User: The site on ArdR, an antirestriction protein from the Pseudomonas syringae group, poses a mixed chemical problem: aromatic side chains and exposed strand backbone lie beside a polar, largely acidic patch. How does a nanobody satisfy both?

Target sequence: MQQLIEALRSTAAKWRAGNLEYREGVVLIWQGAVYGWKDSLRDPSDENPGVYAVNETDHIFIAEGGDECNGAKCWVAAVLDNK

Starting nanobody: QVQLQESGGGLVAAGGSLRLSCAASGNVSSIKVYGWYRQAPGKERELVASITGPGRINYADSVKGRFTISRDNAKNTVYLAMASLKPEDTAVYYCAAALLYNGLLYTYNEKYYDYWGQGTQVTVSS

This is the structural model for those sequences.
């Protein structure tokens, strides 16, 4: 859990450092690699269930529900367990 | 750099089927979206189908239920299976690739695709 959260944040931060025009919004990550960006955390059905979104302040969300044919039903905040 | 090469076009009778292929080479791991576009004589180039890295697919309304986009990641190849072809499907079909899925600008704006193939002709006779 903790290693996944750290990897997602690091991956998003590295991508944003090379893509400065994309200041706000969310970085979209699938299977450990950035594939895209959206201007806001919206339209979960555009994404497969299991896609991660990382906003500019390192909050992490996961696309949940639905299926591959219809896309996800919602964005859910990833809740960090206690240290 | 990415290079895209289409194949599989040709002449087919109305109601027929055809399968297009798009082989990607070069820095293929950087590709985040594949798209098929088409341009009929005298018309603007239009999106036919697209597929993102996670596998989300989008179709133009005019081809839904008749065309199927698919991908073979082991071969770095994207396909467009076309069925129930109509004379209005006659066009040059282009494969395109984008290095970023931009959710603000995605789907129908061809300027956000970074690489294009040279096109393959599909002609559907009545």
């Amino acid at each position: 859990m903790q290693q996944l959260i750290e990897a997602l944040r690091s991956t998003a931060a590295k991508w944003r450092a090379g893509n400065l025009e994309y200041r706000e919004g969310v970085v979209l990550i699938w299977q450990g690699a950035v594939y895209g960006w959206k201007d806001s955390l919206r339209d979960p059905s555009d994404e497969n269930p299991g896609v991660y979104a990382v906003n500019e302040t390192d909050h992490i969300f996961i696309a949940e529900g639905g299926d591959e044919c219809n896309g996800a039903k919602c964005w859910v905040a990833a809740v960090l367990d206690n240290k | 750099q990415v290079q895209l090469q289409e194949s599989g076009g040709g002449l087919v009778a109305a109601g027929g089927s055809l399968r297009l292929s798009c082989a990607a080479s070069g820095n293929v791991s950087s590709i985040k979206v594949y798209g098929w576009y088409r341009q009929a004589p005298g018309k603007e180039r239009e999106l036919v189908a697209s597929i993102t890295g996670p596998g989300r697919i989008n179709y133009a309304d005019s081809v839904k239920g008749r065309f199927t986009i698919s991908r073979d990641n082991a071969k770095n190849t994207v396909y467009l299976a076309m069925a129930s072809l109509k004379p209005e499907d006659t066009a040059v079909y282009y494969c395109a690739a984008a290095l970023l899925y931009n959710g603000l600008l995605y789907t129908y704006n061809e300027k956000y695709y970074d690489y294009w193939g040279q096109g393959t002709q599909v002609t559907v006779s009545s």

Advisor: We can follow that step by step, comparing each variant with the baseline, the best design so far. All structures and binding outcomes here come from a prediction model, with nothing measured. Numbering is sequential along each chain rather than by an antibody scheme.

User: The first step is R56A+L100M+L104N. Binder R56, in CDR2, hydrogen-bonds to the target's S45 backbone and lies against D46, E47, N70 and G71. In CDR3, L100 meets target W15, Y22 and G36, and L104 meets target D39. Does this improve predicted binding, or is it a liability?

Advisor: It's predicted to be a severe liability, so the baseline stays. No reliable pose emerges. Removing arginine from an acidic patch is a plausible cause, but the three mutations can't be separated.

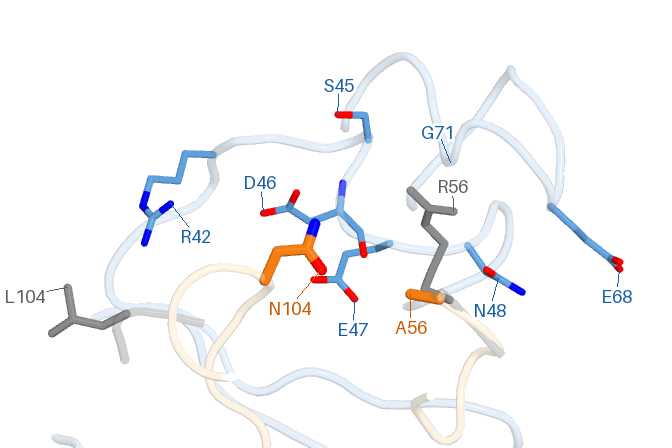
R56A and L104N are overlaid on the earlier pose near target S45, D46 and E47, with old side chains gray, new ones orange and target residues blue. Each close-up shows one of several predicted models, with close polar atoms joined by dashes; the description keeps to bonds found in a majority of the models.

User: What's your verdict on R56N+Y101M: help, hindrance or neither? Binder R56 occupies that acidic patch. Y101, in CDR3, packs against target L28, Y35, G36 and E47, pairs its backbone with Y35 and W37, and hydrogen-bonds to E47.

Advisor: A major predicted hindrance, with no dependable placement. Asparagine lacks arginine's reach and charge, and methionine lacks tyrosine's ring and hydroxyl, so either could be responsible.

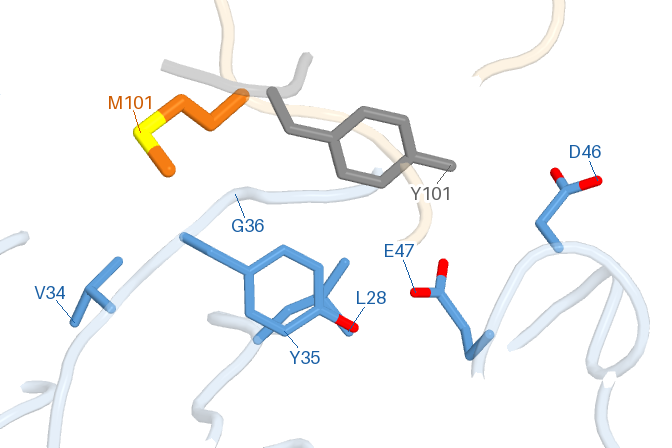
Y101M is shown among target L28, Y35, G36 and E47.

User: Binder N102, in CDR3, rests against target W37. Which is predicted to bind more tightly, the N102R variant or the baseline?

Advisor: The variant, by prediction, and it becomes the baseline. R102 only grazes target W37, K38 and R42. However, binder Y101 and L104 gain hydrogen bonds to target D46, while binder G103 loses its backbone bond to target W37. The benefit may come from the loop settling differently.

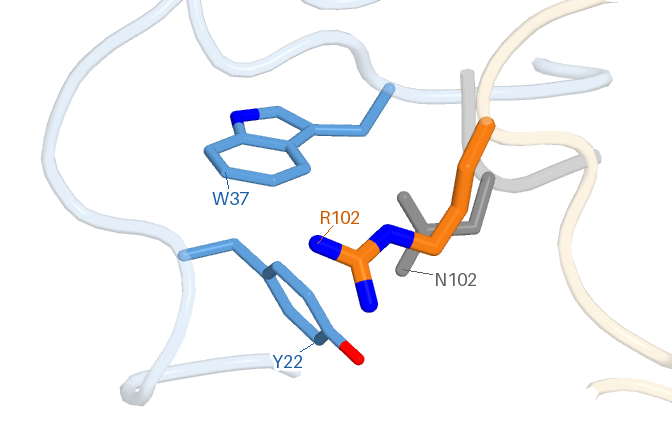
N102R is shown beside target Y22 and W37.

User: Is modelled binding worse or better with K32N+P54L? Binder K32, in CDR1, touches target Y35. P54, in CDR2, sits against target W30 and Y35, with its backbone bonded to N48.

Advisor: Worse, in the model. Both replacements keep their aromatic partners, but binder Y101 loses bonds to target Y35 and D46, and binder R56 trades its bond to target C69 for one to N48. Proline's rigidity may help align its neighbors, though K32N could also contribute.

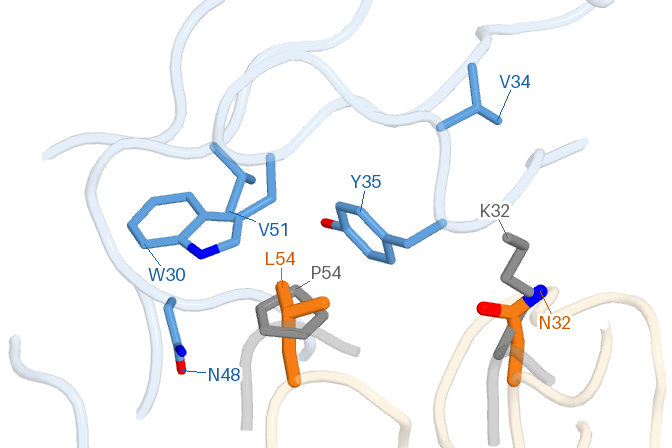
P54L and K32N appear with target W30, Y35 and N48.

User: Does G55L+R102N improve predicted binding, or is it a liability? Binder G55, in CDR2, brushes target N48, and R102 lightly touches target W37, K38 and R42.

Advisor: It's a large computed liability. N102 hydrogen-bonds to target D39 and R42, yet L55 finds no steady partner, binder L100 leaves target G36, and binder Y101 loses its pairing with target Y35. The new polar bonds apparently don't compensate.

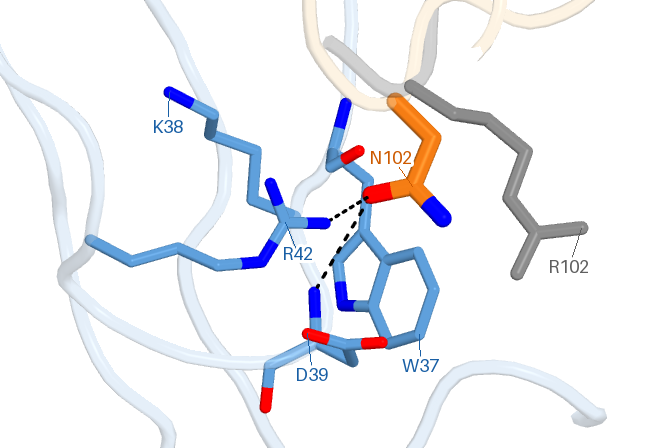
R102N is shown with target W37, K38, D39 and R42.

User: Would K32A+R102T help, hinder or neither? It shortens the binder's lysine on target Y35 and its arginine near target W37.

Advisor: It's expected to hinder. A32 scarcely reaches Y35, while T102 keeps arginine's light contacts. Reduced packing or a changed loop preference might matter, but neither mutation is isolated.

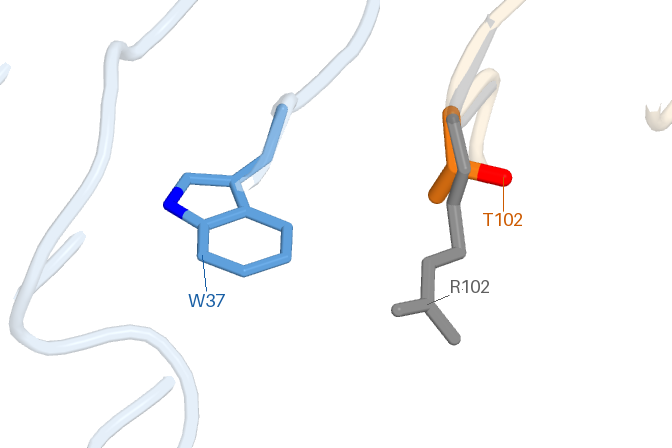
R102T is shown next to target W37.

User: K32G+Y101P changes two binder residues that touch target Y35, including the tyrosine paired with that strand. Is the variant or the baseline expected to bind more tightly?

Advisor: The baseline, by a wide predicted margin. The variant has no trustworthy pose. Proline lacks the backbone NH used in strand pairing, a likely problem on top of losing the ring, and glycine may loosen CDR1.

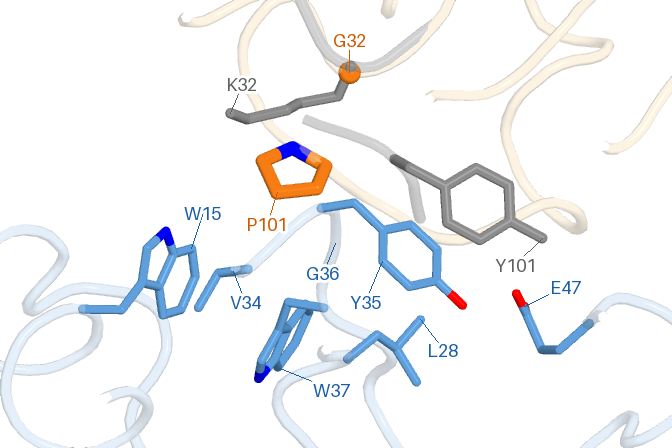
Y101P and K32G are overlaid on the earlier pose near target Y35, W37 and E47.

User: Is computed binding worse or better with R56H+Y106Q? Binder R56 now bonds to the backbone of target S45, D46, E68, C69 and N70. Y106, in CDR3, skims target R42.

Advisor: Predicted binding is worse. H56 touches target D46 and bonds through its backbone to N48, but arginine's network is gone, and Q106 has no steady contact. Histidine is probably too short to reach all those carbonyls, although Y106Q may share the cost.

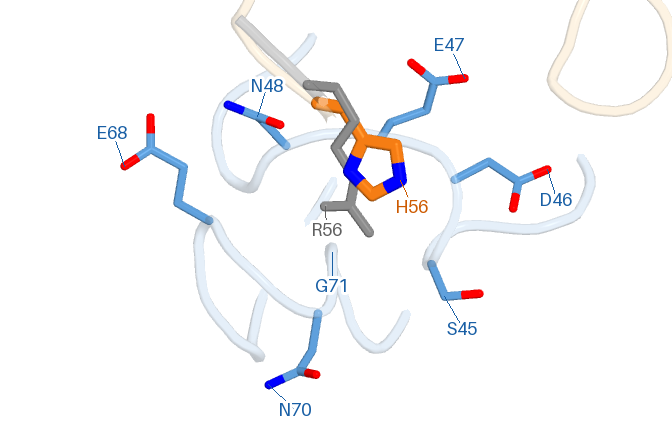
R56H appears among target S45, D46, N48, E68 and N70.

User: G55L alone replaces the binder glycine beside target N48. Is it an improvement or a liability?

Advisor: A liability, the model says. Leucine makes no lasting contact, so contacts explain little. Glycine may permit a turn that leucine strains. The larger drop with G55L+R102N also supports keeping R102.

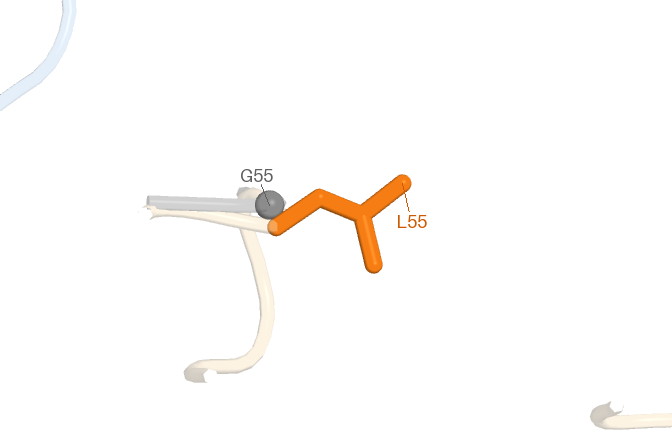
G55L is shown with no target residue close enough to draw.

User: What's the verdict on R102G+L104R? Binder R102 grazes target W37, K38 and R42, while L104 lies against target D46 and bonds to it through its backbone.

Advisor: A predicted hindrance. R104 adds a salt bridge to target D46, but binder R56 stops packing there and binder Y101 loses its pairing with target Y35. The arginines may compete, or glycine may make the loop too flexible.

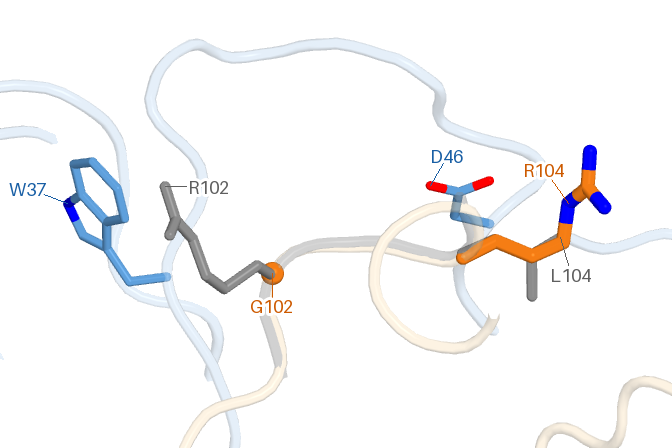
L104R and R102G appear with target W37 and D46.

User: L105R+Y108N alters two CDR3 residues with no steady target contact. Which is expected to bind more tightly, this variant or the baseline?

Advisor: The variant is predicted to, and both mutations carry forward. N108 stays out of contact, R105 approaches the like-charged target R42, and binder R56 gains packing against target N70. These contacts don't readily explain the gain, though extra positive charge might suit the generally acidic surroundings.

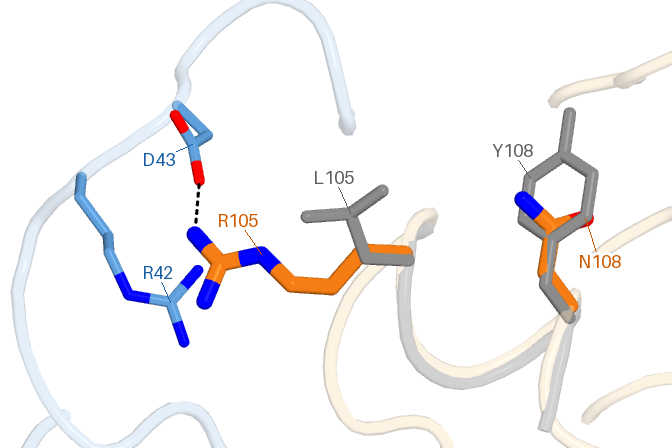
L105R and Y108N are shown with target R42 and D43.

User: Is predicted binding worse or better with R102G+G103A? In this baseline, binder R102 touches and hydrogen-bonds to target Y22, and G103 brushes target K38 and D46.

Advisor: Far worse, as modelled, with no convincing pose. Losing the Y22 contact while moving the loop's flexible glycine could disturb the neighboring binder Y101.

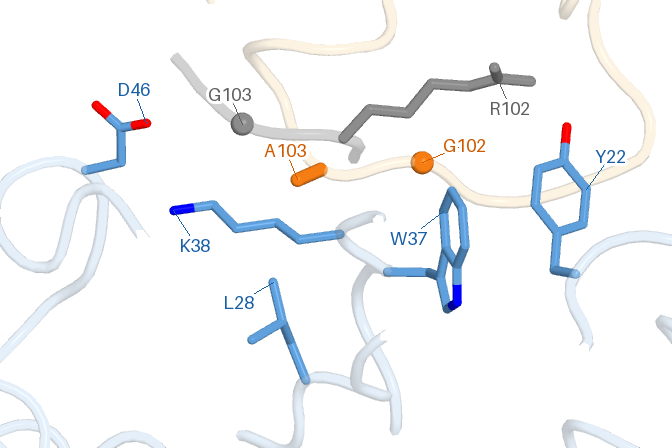
R102G and G103A appear near target Y22, W37, K38 and D46.

User: Does P54Y+L100R improve modelled binding, or is it a liability? Binder P54 nestles against target W30, Y35 and N48, and L100 against target W15, Y22 and G36.

Advisor: It's a serious predicted liability, and the binder can't be placed reliably. Tyrosine may crowd proline's niche, while arginine brings charge to a largely nonpolar surface. Either could account for it.

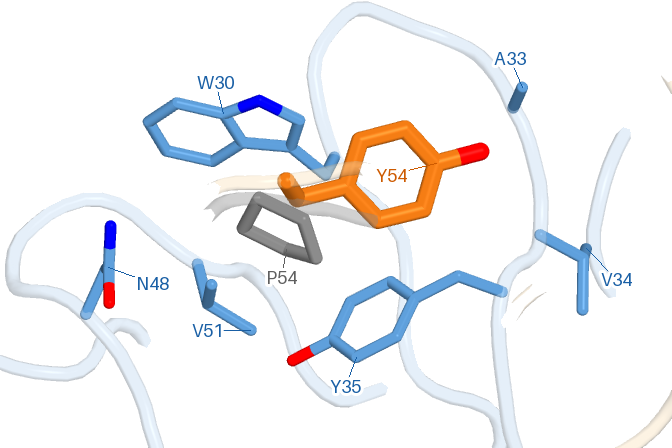
P54Y is overlaid on the earlier pose near target W30, Y35, N48 and V51.

User: Is G53T+I57K a help, a hindrance or neither? Both residues are in CDR2 and lack steady target contacts.

Advisor: A help, by prediction, so both join the baseline. T53 packs against target Y35, and K57 makes a salt bridge and a backbone pairing with target E68. Binder R56 and L104 give up bonds to target N70 and D46, respectively. Recruiting idle positions plausibly outweighs that, though each mutation's share is unknown.

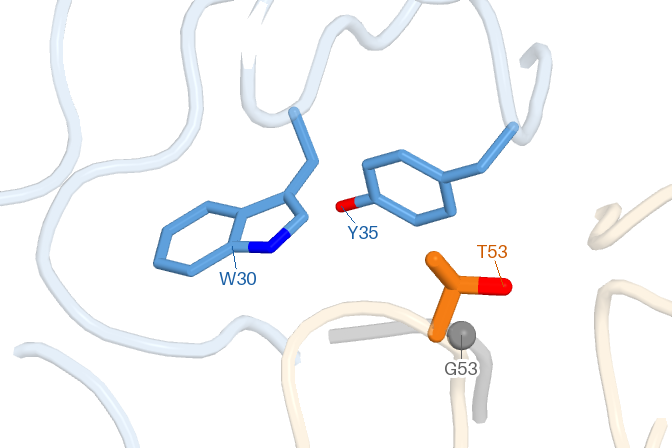
G53T is shown beside target W30 and Y35.

User: Compare K32I+P54R+R56N with the baseline: which is predicted to bind more tightly? Binder K32 touches target Y35, P54 fits among target W30, Y35, N48 and V51, and R56 bonds to the target backbone at S45 and C69.

Advisor: The baseline is computed to bind far more tightly. No credible pose appears for the variant. Like the earlier replacements, this suggests that compact proline and long arginine suit their sites, although neither is ever changed alone.

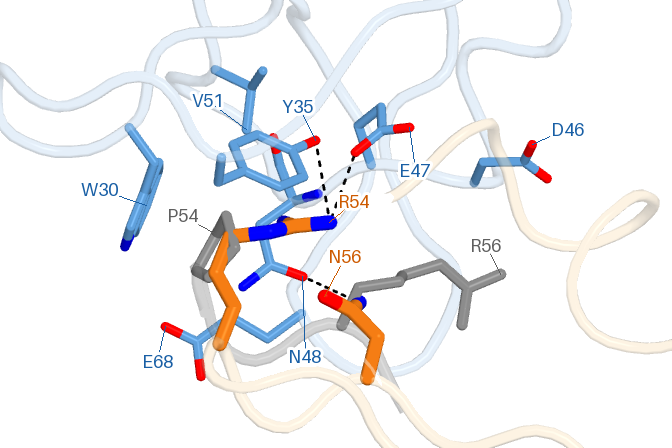
R56N and P54R appear with target W30, Y35, D46 and E47.

User: Is computed binding worse or better with K32A+N58K+G103S? Binder K32 lies on target Y35, N58 in CDR2 has no regular partner, and G103 skims target W37 and K38.

Advisor: Better, in the prediction, and all three are kept. S103 pairs its backbone with target W37 and D39 and hydrogen-bonds to K38, R42 and E47. K58 lies against target D46 and bonds to its backbone. A32 still touches target Y35, though binder T53 no longer does. Serine's hydroxyl may steady the strand pairing while lysine complements the acidic patch. K32A also features in a losing variant, so its own effect is unclear.

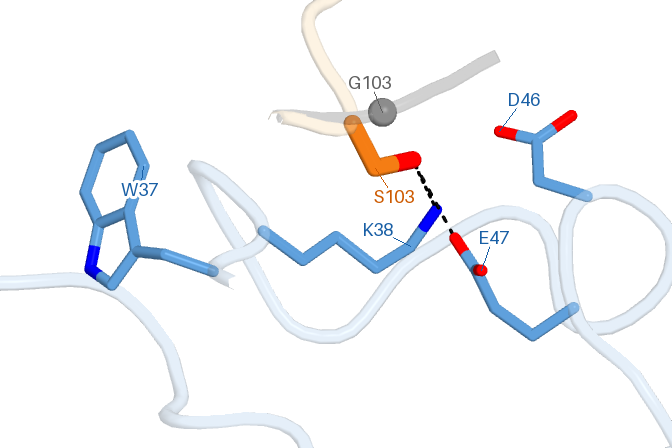
G103S is shown among target W37, K38, D46 and E47.

User: What's your verdict on T53V+S103G+R105D? Binder T53 brushes target W30, S103 holds that polar network, and R105 now rests against target R42 with its backbone bonded to D39.

Advisor: A predicted hindrance, so the baseline stands. V53 still only brushes target W30, G103 loses the network, and D105 disengages despite a charge opposite to target R42. Binder K58 also lets go of target D46. Losing serine and adding an acid near an acidic surface are both plausible causes.

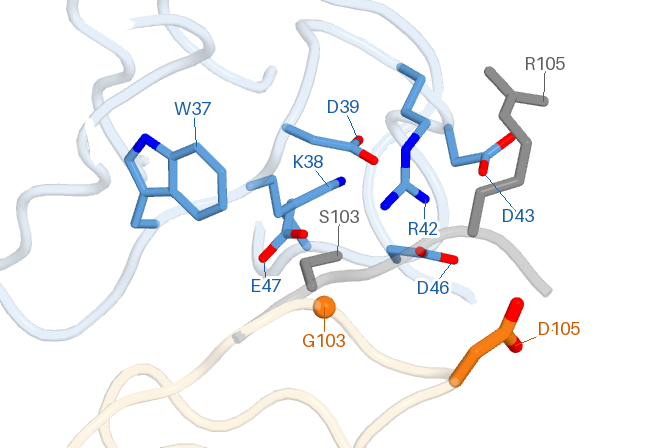
S103G and R105D appear with target W37, K38, D39, R42 and D46.

User: Which design comes out best, and what does this target want?

Advisor: The best carries K32A+G53T+I57K+N58K+N102R+G103S+L105R+Y108N. It is predicted to bind far better than the start, with a confidently modelled interface.

Final nanobody: QVQLQESGGGLVAAGGSLRLSCAASGNVSSIAVYGWYRQAPGKERELVASITTPGRKKYADSVKGRFTISRDNAKNTVYLAMASLKPEDTAVYYCAAALLYRSLRYTNNEKYYDYWGQGTQVTVSS

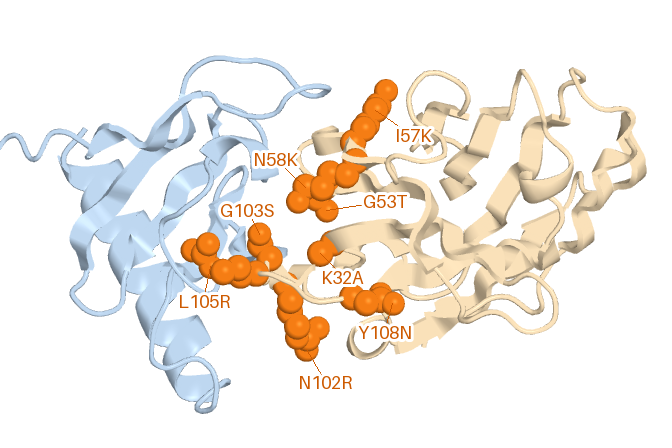
The whole final complex shows the target in pale blue and the binder in pale orange, with side chains that differ from the start as orange spheres.

The predictions favor a CDR3 that pairs with the target's strand around Y35 and W37. That means nonpolar L100 against target W15 and Y22, Y101 supplying a ring and hydrogen bonds, arginine at 102, and small, polar S103 extending the pairing.

In CDR2, they favor compact P54 against target W30 and Y35, glycine at 55, and R56 reaching the target's backbone carbonyls. Lysines at binder 57 and 58 appear to suit target E68 and D46. Only N102R and G55L are tested alone, so the other preferences are inferred from combinations.

They disfavor bulk at binder 54 and 55, shorter side chains at 56, losing the tyrosine at 101, and probably charge at 100. They also caution against choosing a charge for one neighbor, since a variant can gain a salt bridge and still have weaker predicted binding.